# Fitting a nanobody to ribosomal protein bL21

The surface this nanobody covers on bacterial large ribosomal subunit protein bL21 combines a strand bearing acidic side chains with a neighbouring loop that offers both polar and hydrophobic contacts. Every structure and binding outcome here is computed, with nothing measured.

Target: MYAVIKTGGKQYVVEPGQVLKVEKLNLPEGSSVEFEALMVRDDNGVKVGEEAKGVKVKATVVRHGKGKKIIVFKYKAKKHYQRKYGHRQHFTELQINEIVS

Starting nanobody: EVQLVESGGGLVQPGGSLRLSCAASGRTSSINYEAWYRQAPGKGRELVAGISREGTRVYADSVKGRFTISRDNAKNTLYLQMNSLRPEDTAVYYCAAITRPDADWRNLLKGDADYWGQGTLVTVSS

Computed backbone of the complex, before any changes:
């Protein structure tokens, strides 16, 4: 059984028991969060659109973090130099508890 | 502009249920977040439950599993279904909305909403 949810402008395939990283949600660790399912698949088939309405994905905020540091080079019109700086993507780690209808 | 009107408060015994309603009018298409807050006598206002435009819901730990926030978009009405009520749930309950496009969950957590209803009293007592 799995569902698709949308958060932070991105879609994620999720299963009960899964831990996944999503775009940062500015909520405290331990917060209870419920997402609307865009699609659900179980032993009986696939539900989408109207058929998936009312299906919720329950999750808990585990922690927040920053991804691996990546080097971003900025190129100026003057070709004699370039600038670099570190950039990290902020994420929220979620525990997927269950998919309920 | 957005106007919010709560209803459904009242006196209920411990273990009972109530459903609060919040009718929204005006420029409701600009609402990005909605929430229920409560304020017990002598205490600060606290977030009970929130919902985003995308339908993502959050709950205070004290009400998790007992309260359900929902929204009827056709009626522009926000609901709070309150089950298994306890004396400590006694408070004035407020509906609130955030229309600012740059707001996020932090604004909801801090009670930094753009529009507020007048409140509805819920009393849980034997």
């Amino acid at each position: 059984m799995y569902a698709v949810i949308k958060t932070g402008g991105k879609q994620y395939v999720v299963e009960p028991g899964q831990v996944l990283k999503v775009e940062k949600l500015n909520l405290p660790e331990g917060s209870s969060v419920e997402f609307e399912a865009l699609m659900v698949r179980d032993d009986n088939g696939v539900k989408v659109g109207e058929e998936a309405k009312g299906v919720k994905v329950k999750a808990t905020v585990v922690r927040h973090g920053k991804g691996k540091k990546i080097i971003v080079f900025k190129y100026k019109a003057k070709k004699h130099y370039q600038r670099k700086y570190g950039h990290r993507q902020h994420f929220t780690e979620l525990q997927i508890n269950e998919i309920v209808s | 502009e957005v106007q919010l009107v709560e209803s459904g408060g009242g006196l209920v015994q411990p273990g009972g249920s109530l459903r609060l309603s919040c009718a929204a009018s005006g420029r409701t298409s600009s609402i990005n977040y909605e929430a229920w807050y409560r304020q017990a006598p002598g205490k600060g206002r606290e977030l009970v439950a929130g919902i985003s435009r995308e339908g993502t819901r959050v709950y205070a730990d004290s009400v998790k599993g007992r309260f359900t926030i929902s929204r009827d978009n056709a009626k522009n009405t926000l609901y709070l279904q309150m089950n298994s009520l306890r004396p400590e749930d006694t408070a004035v309950y407020y509906c609130a909305a955030i229309t600012r496009p740059d707001a996020d969950w932090r604004n909801l957590l801090k009670g930094d909403a753009d529009y507020w209803g007048q409140g509805t009293l819920v009393t849980v007592s034997s």

Numbering runs sequentially along each chain, with no antibody scheme. In the nanobody's binding loop CDR2, Arg57 and Tyr59 form backbone hydrogen bonds with the target strand, while CDR3 lies against target Asn26, Leu27 and Pro28. Each variant is made from and compared with the current lead, initially the starting nanobody.

## Variant 1

Does W105S, in CDR3, compromise binding?

Result: Yes, predicted binding is severely compromised. The binder's Trp105 rests against target Leu27, whereas the serine variant has no reliable pose. A small hydroxyl side chain probably cannot cover the leucine as the broad indole ring does.

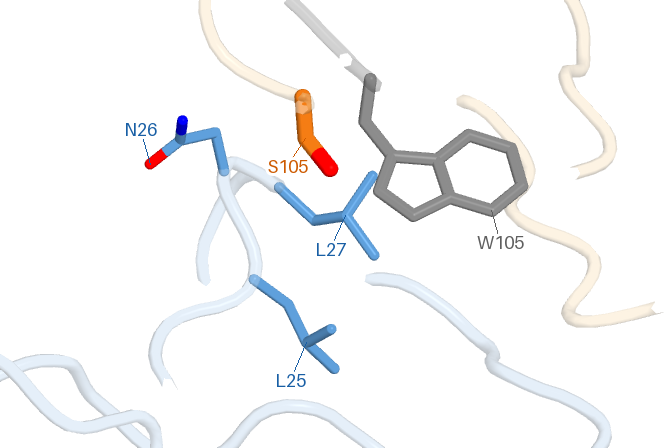
W105S near target Leu25, Asn26 and Leu27, with the old side chain gray, the new one orange and target residues blue. Throughout, dashed lines are the polar contacts of just the one model drawn; the text goes by what most predictions agree on, which may be fewer bonds.

## Variant 2

Do the CDR3 edits W105F and R106Q together help or hurt?

Result: They hurt predicted binding badly. In the current lead, Trp105 meets target Leu27 and Arg106 lies against target Asn26. With both shortened and the arginine's charge gone, the nanobody cannot be confidently placed. This variant alone cannot apportion the blame.

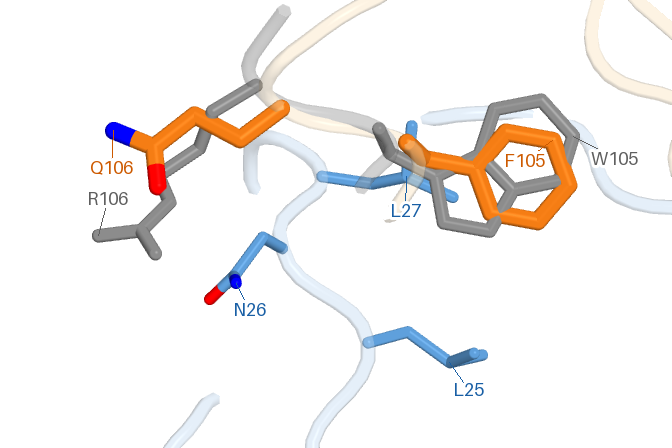
W105F and R106Q beside target Leu25, Asn26 and Leu27.

## Variant 3

Does Y59L, in CDR2, reduce binding to the target?

Result: Yes, it sharply reduces predicted binding. The binder's Tyr59 pairs its backbone with target Ser32 and leans on target Glu34. Leucine could make the same backbone bond, yet no dependable complex emerges, suggesting that the side chain matters.

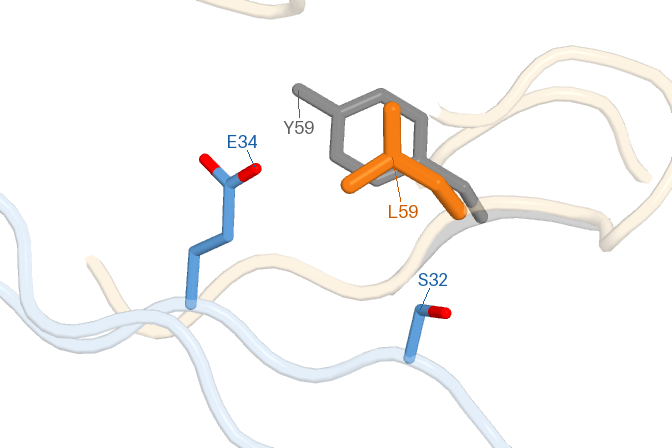
Y59L beside target Ser32 and Glu34.

## Variant 4

Does the D104N variant still hold onto the target as well as before?

Result: No, it is predicted to hold on far less well. Asp104, in CDR3, hydrogen-bonds to target Asn26, while asparagine leaves the pose uncertain. The two are similar in size, so the charged carboxylate may be the better partner for the target's amide.

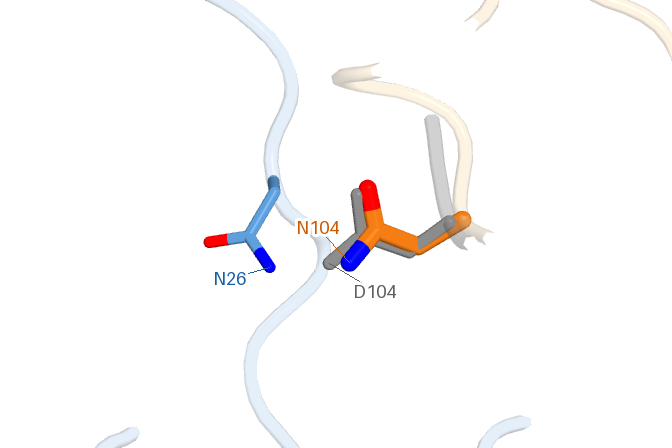
D104N overlaid on the earlier pose, with target Asn26.

## Variant 5

Is binding impaired by Y59R?

Result: Yes, predicted binding is greatly impaired. Arginine might seem a natural partner for target Glu34, which the binder's Tyr59 touches, but no convincing arrangement appears. A flexible, charged chain apparently cannot replace the flat ring.

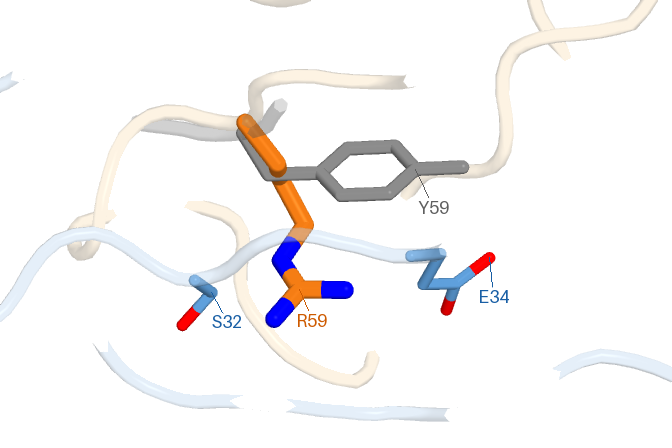
Y59R overlaid on the earlier pose, with target Ser32 and Glu34.

## Variant 6

Can you tell whether W105L compromises binding?

Result: It does, heavily, in the prediction. Leucine keeps the binder's position 105 hydrophobic opposite target Leu27, but gives no trustworthy pose. Hydrophobic character alone seems insufficient without tryptophan's size and shape.

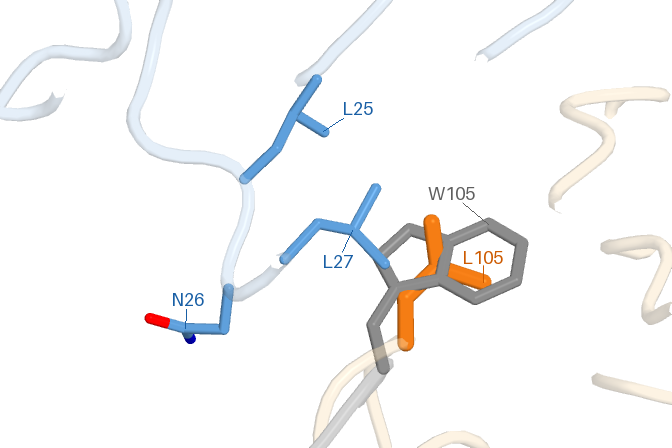
W105L overlaid on the earlier pose, with target Leu25, Asn26 and Leu27.

## Variant 7

Does E54D, in CDR2, help or hurt?

Result: It hurts modelled binding greatly. The binder's Glu54 only grazes target Lys6, Thr7 and Glu36, yet shortening it by one carbon leaves the complex unresolved. Reach may matter, though such faint contacts do not explain so large a loss.

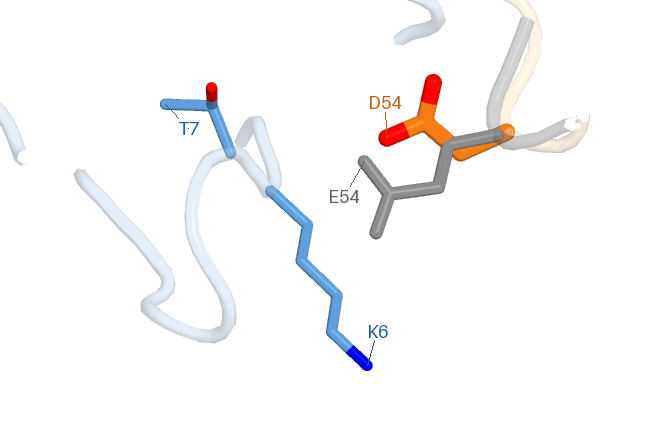
E54D overlaid on the earlier pose, with target Lys6 and Thr7.

## Variant 8

Does D104T reduce binding to the target?

Result: Yes, computed binding falls steeply. Threonine replaces the aspartate that bonds to target Asn26, and the nanobody's placement becomes unreliable. Like asparagine, it is polar but neutral, again suggesting a need for the carboxylate.

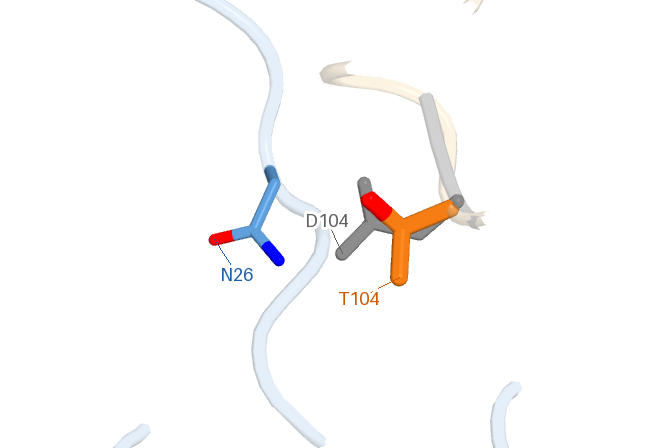
D104T overlaid on the earlier pose, with target Asn26.

## Variant 9

With W105F alone, does the nanobody still hold on as well as before?

Result: No, its predicted hold is much weaker. Shrinking the ring that covers target Leu27 is enough to lose a credible pose, even without R106Q. Taken with serine and leucine, this suggests that the whole indole is needed.

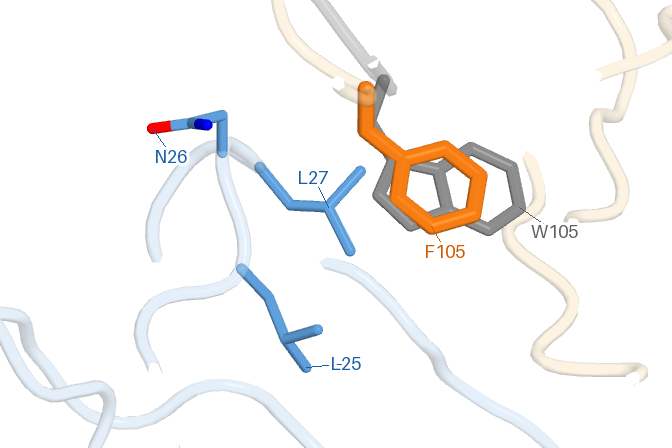
W105F beside target Leu25, Asn26 and Leu27.

## Variant 10

Is binding impaired by Y59W?

Result: Yes, modelled binding is badly impaired. The binder's tyrosine fits against target Ser32 and Glu34, but tryptophan yields no clear fit. Although also aromatic, it may be too bulky, or the missing hydroxyl may matter.

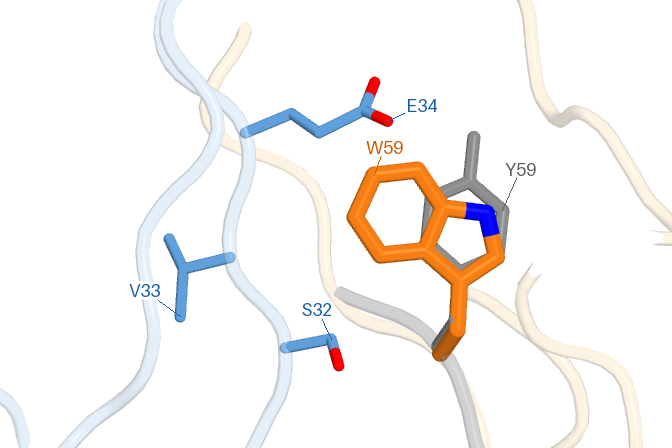
Y59W overlaid on the earlier pose, with target Ser32, Val33 and Glu34.

## Variant 11

Would you say Y59Q compromises binding?

Result: Yes, predicted binding is far poorer. Glutamine offers polarity without a ring, and the contacts with target Ser32 and Glu34 give way to an uncertain pose. All four replacements suggest that this lead depends on tyrosine's particular shape and chemistry.

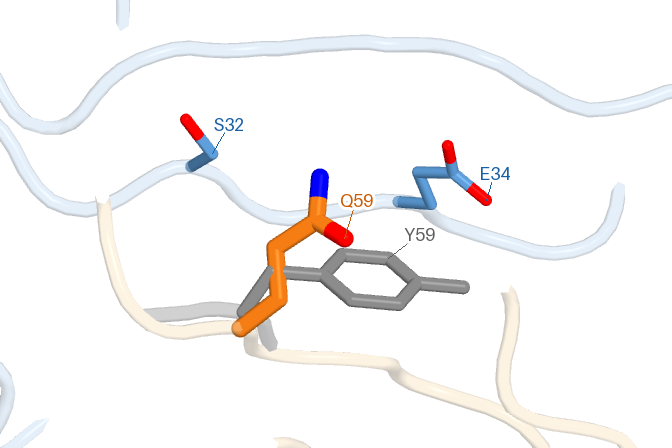
Y59Q overlaid on the earlier pose, with target Ser32 and Glu34.

## Variant 12

Does R57N, in CDR2, help or hurt?

Result: It hurts computed binding severely. The binder's Arg57 pairs its backbone with target Glu34 and forms a salt bridge with target Glu36, despite the like charge of target Lys56 nearby. Asparagine gives no reliable complex, plausibly because it lacks both the reach and the charge.

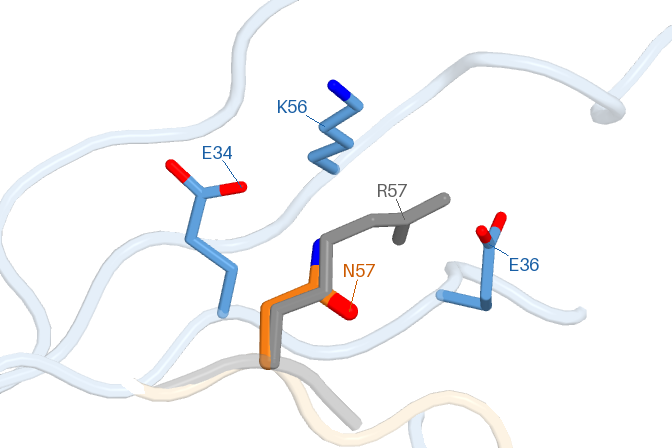
R57N overlaid on the earlier pose, with target Glu34, Glu36 and Lys56.

## Variant 13

Do R106G and A113M, both in CDR3, reduce binding to the target?

Result: No, they greatly increase predicted binding, and this variant becomes the current lead. Where the binder's Arg106 rested against target Asn26, Gly106 makes a backbone-to-backbone hydrogen bond with it. Glycine's small size and flexibility may let the main chains approach. Binder position 113 has no steady target contact before or after.

Elsewhere, the binder's Glu54 now settles against target Lys6 and Thr7 and hydrogen-bonds to the backbone of target Gly8, while binder Tyr59 loses its packing against target Glu34. Neither edit is tried alone, so the gain belongs to the pair.

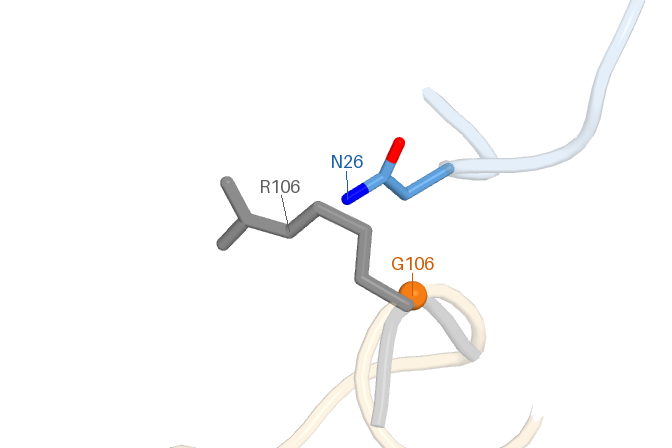
R106G beside target Asn26.

## Variant 14

Given W105L, does this new lead still hold onto the target as well as before?

Result: No, it is expected to hold on far less well. The binder's Trp105 still covers target Leu27, and leucine again leaves the pose in doubt. The new backbone bond next door apparently cannot make up for a smaller side chain.

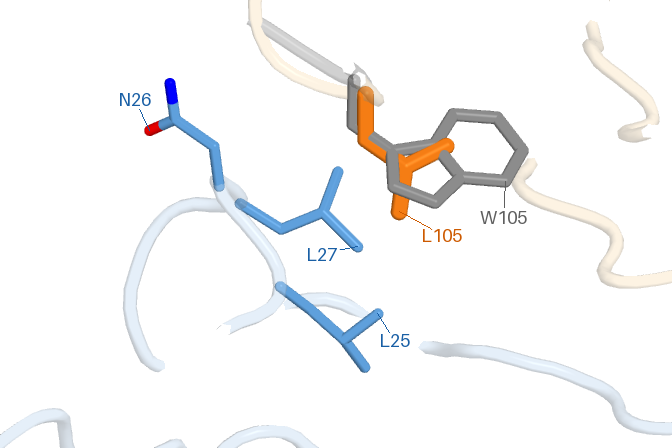
W105L overlaid on the earlier pose, with target Leu25, Asn26 and Leu27.

## Variant 15

Is the current lead's binding impaired by R57N?

Result: Yes, predicted binding is strongly impaired. Here the binder's Arg57 presses against target Glu36 and Lys56, besides making its backbone bond and salt bridge. Asparagine produces no dependable pose, consistent with a need for a long, positive side chain.

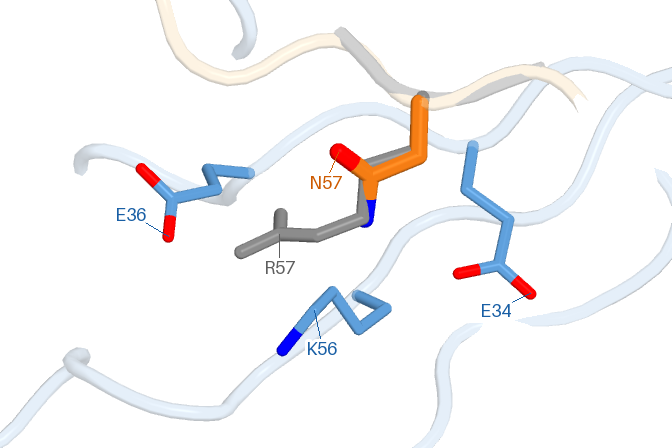
R57N overlaid on the earlier pose, with target Glu34, Glu36 and Lys56.

## Variant 16

Does D104N compromise binding in the current lead?

Result: Yes, modelled binding suffers greatly. The binder's Asp104 both hydrogen-bonds to and nestles against target Asn26, and the neutral amide again leaves the placement unsettled. The apparent preference for a carboxylate persists in the edited loop.

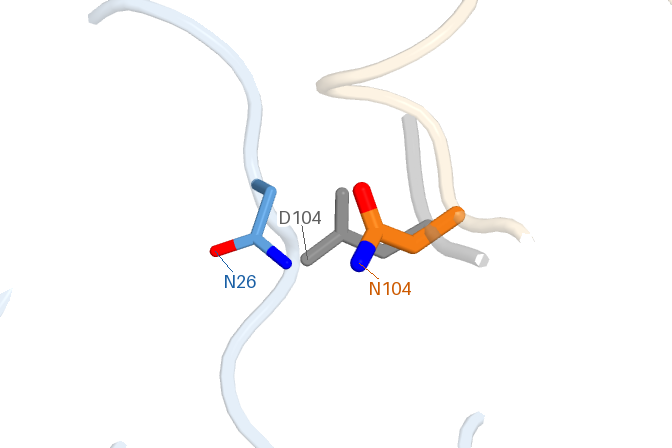
D104N beside target Asn26.

## Variant 17

Does A103G, in CDR3, help or hurt?

Result: It helps predicted binding, and the edit joins the current lead. Neither alanine nor glycine here touches the target steadily, but the binder's Trp105 gains contact with target Asn26. The effect is probably indirect, with a more flexible backbone letting the tryptophan settle closer.

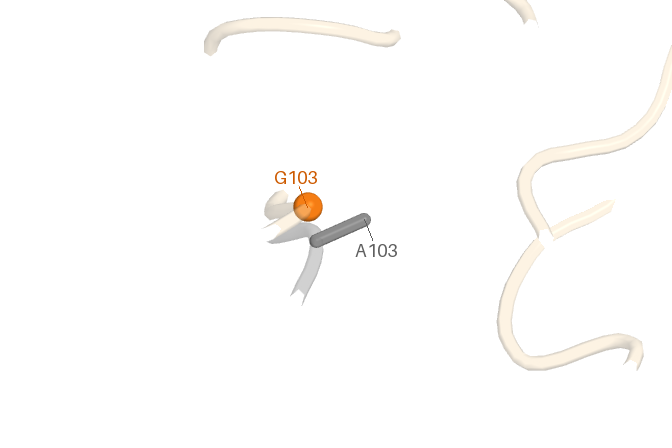
A103G, with no target residue close enough to be drawn.

## Variant 18

Does G55S, in CDR2, reduce binding to the target?

Result: No, it increases predicted binding, and the edit is kept. The binder's Gly55 only brushes target Glu34 and Glu36. Ser55 sits against that Glu36, while binder Arg57 stops packing there. A small polar side chain may fill a gap beside the acidic group.

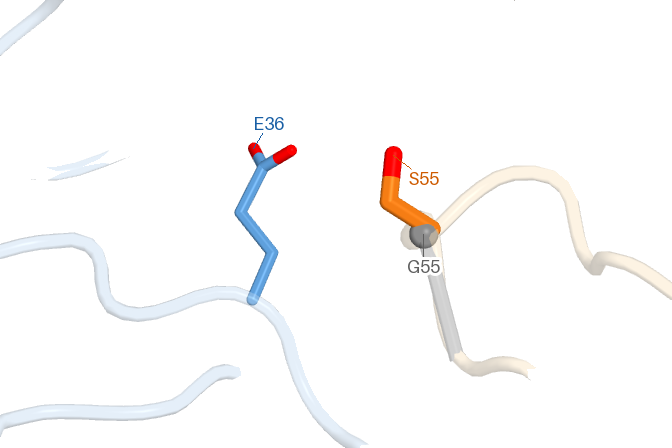
G55S beside target Glu36.

## What this target wants from a binder

The best design is variant 18, carrying G55S, A103G, R106G and A113M. Its interface is confidently modelled, and its predicted binding is far better than the starting nanobody's.

Final nanobody: EVQLVESGGGLVQPGGSLRLSCAASGRTSSINYEAWYRQAPGKGRELVAGISRESTRVYADSVKGRFTISRDNAKNTLYLQMNSLRPEDTAVYYCAAITRPDGDWGNLLKGDMDYWGQGTLVTVSS

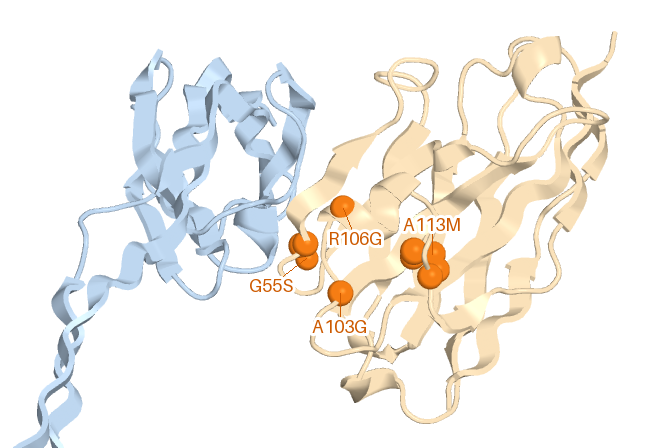
The final complex, with the target pale blue, the binder pale orange and side chains that differ from the start as orange spheres.

In CDR3, the predictions favor a full tryptophan at 105 across target Leu25, Asn26 and Leu27, with Asp104's carboxylate and Gly106's backbone bonding to target Asn26. They also favor glycine at 103, while Gly106 is supported only together with Met113. The binder's Leu109, never varied, covers target Leu27 and Pro28.

In CDR2, they favor a glutamate at 54 long enough to reach target Lys6 through Gly9, serine at 55 against target Glu36, and arginine at 57, whose backbone pairs with target Glu34. Untested binder residues complete the interface: Thr56 on target Phe35, Val58 on target Leu27 and Val33, and framework Lys64 bonding to target Ser32.

The predictions argue against shrinking the binder's Trp105, neutralizing its Asp104, shortening its Glu54, or replacing its Arg57 with asparagine. Binder Tyr59 is not among the final contacts, but every replacement tried in the starting nanobody fares far worse, so the predictions favor keeping it too.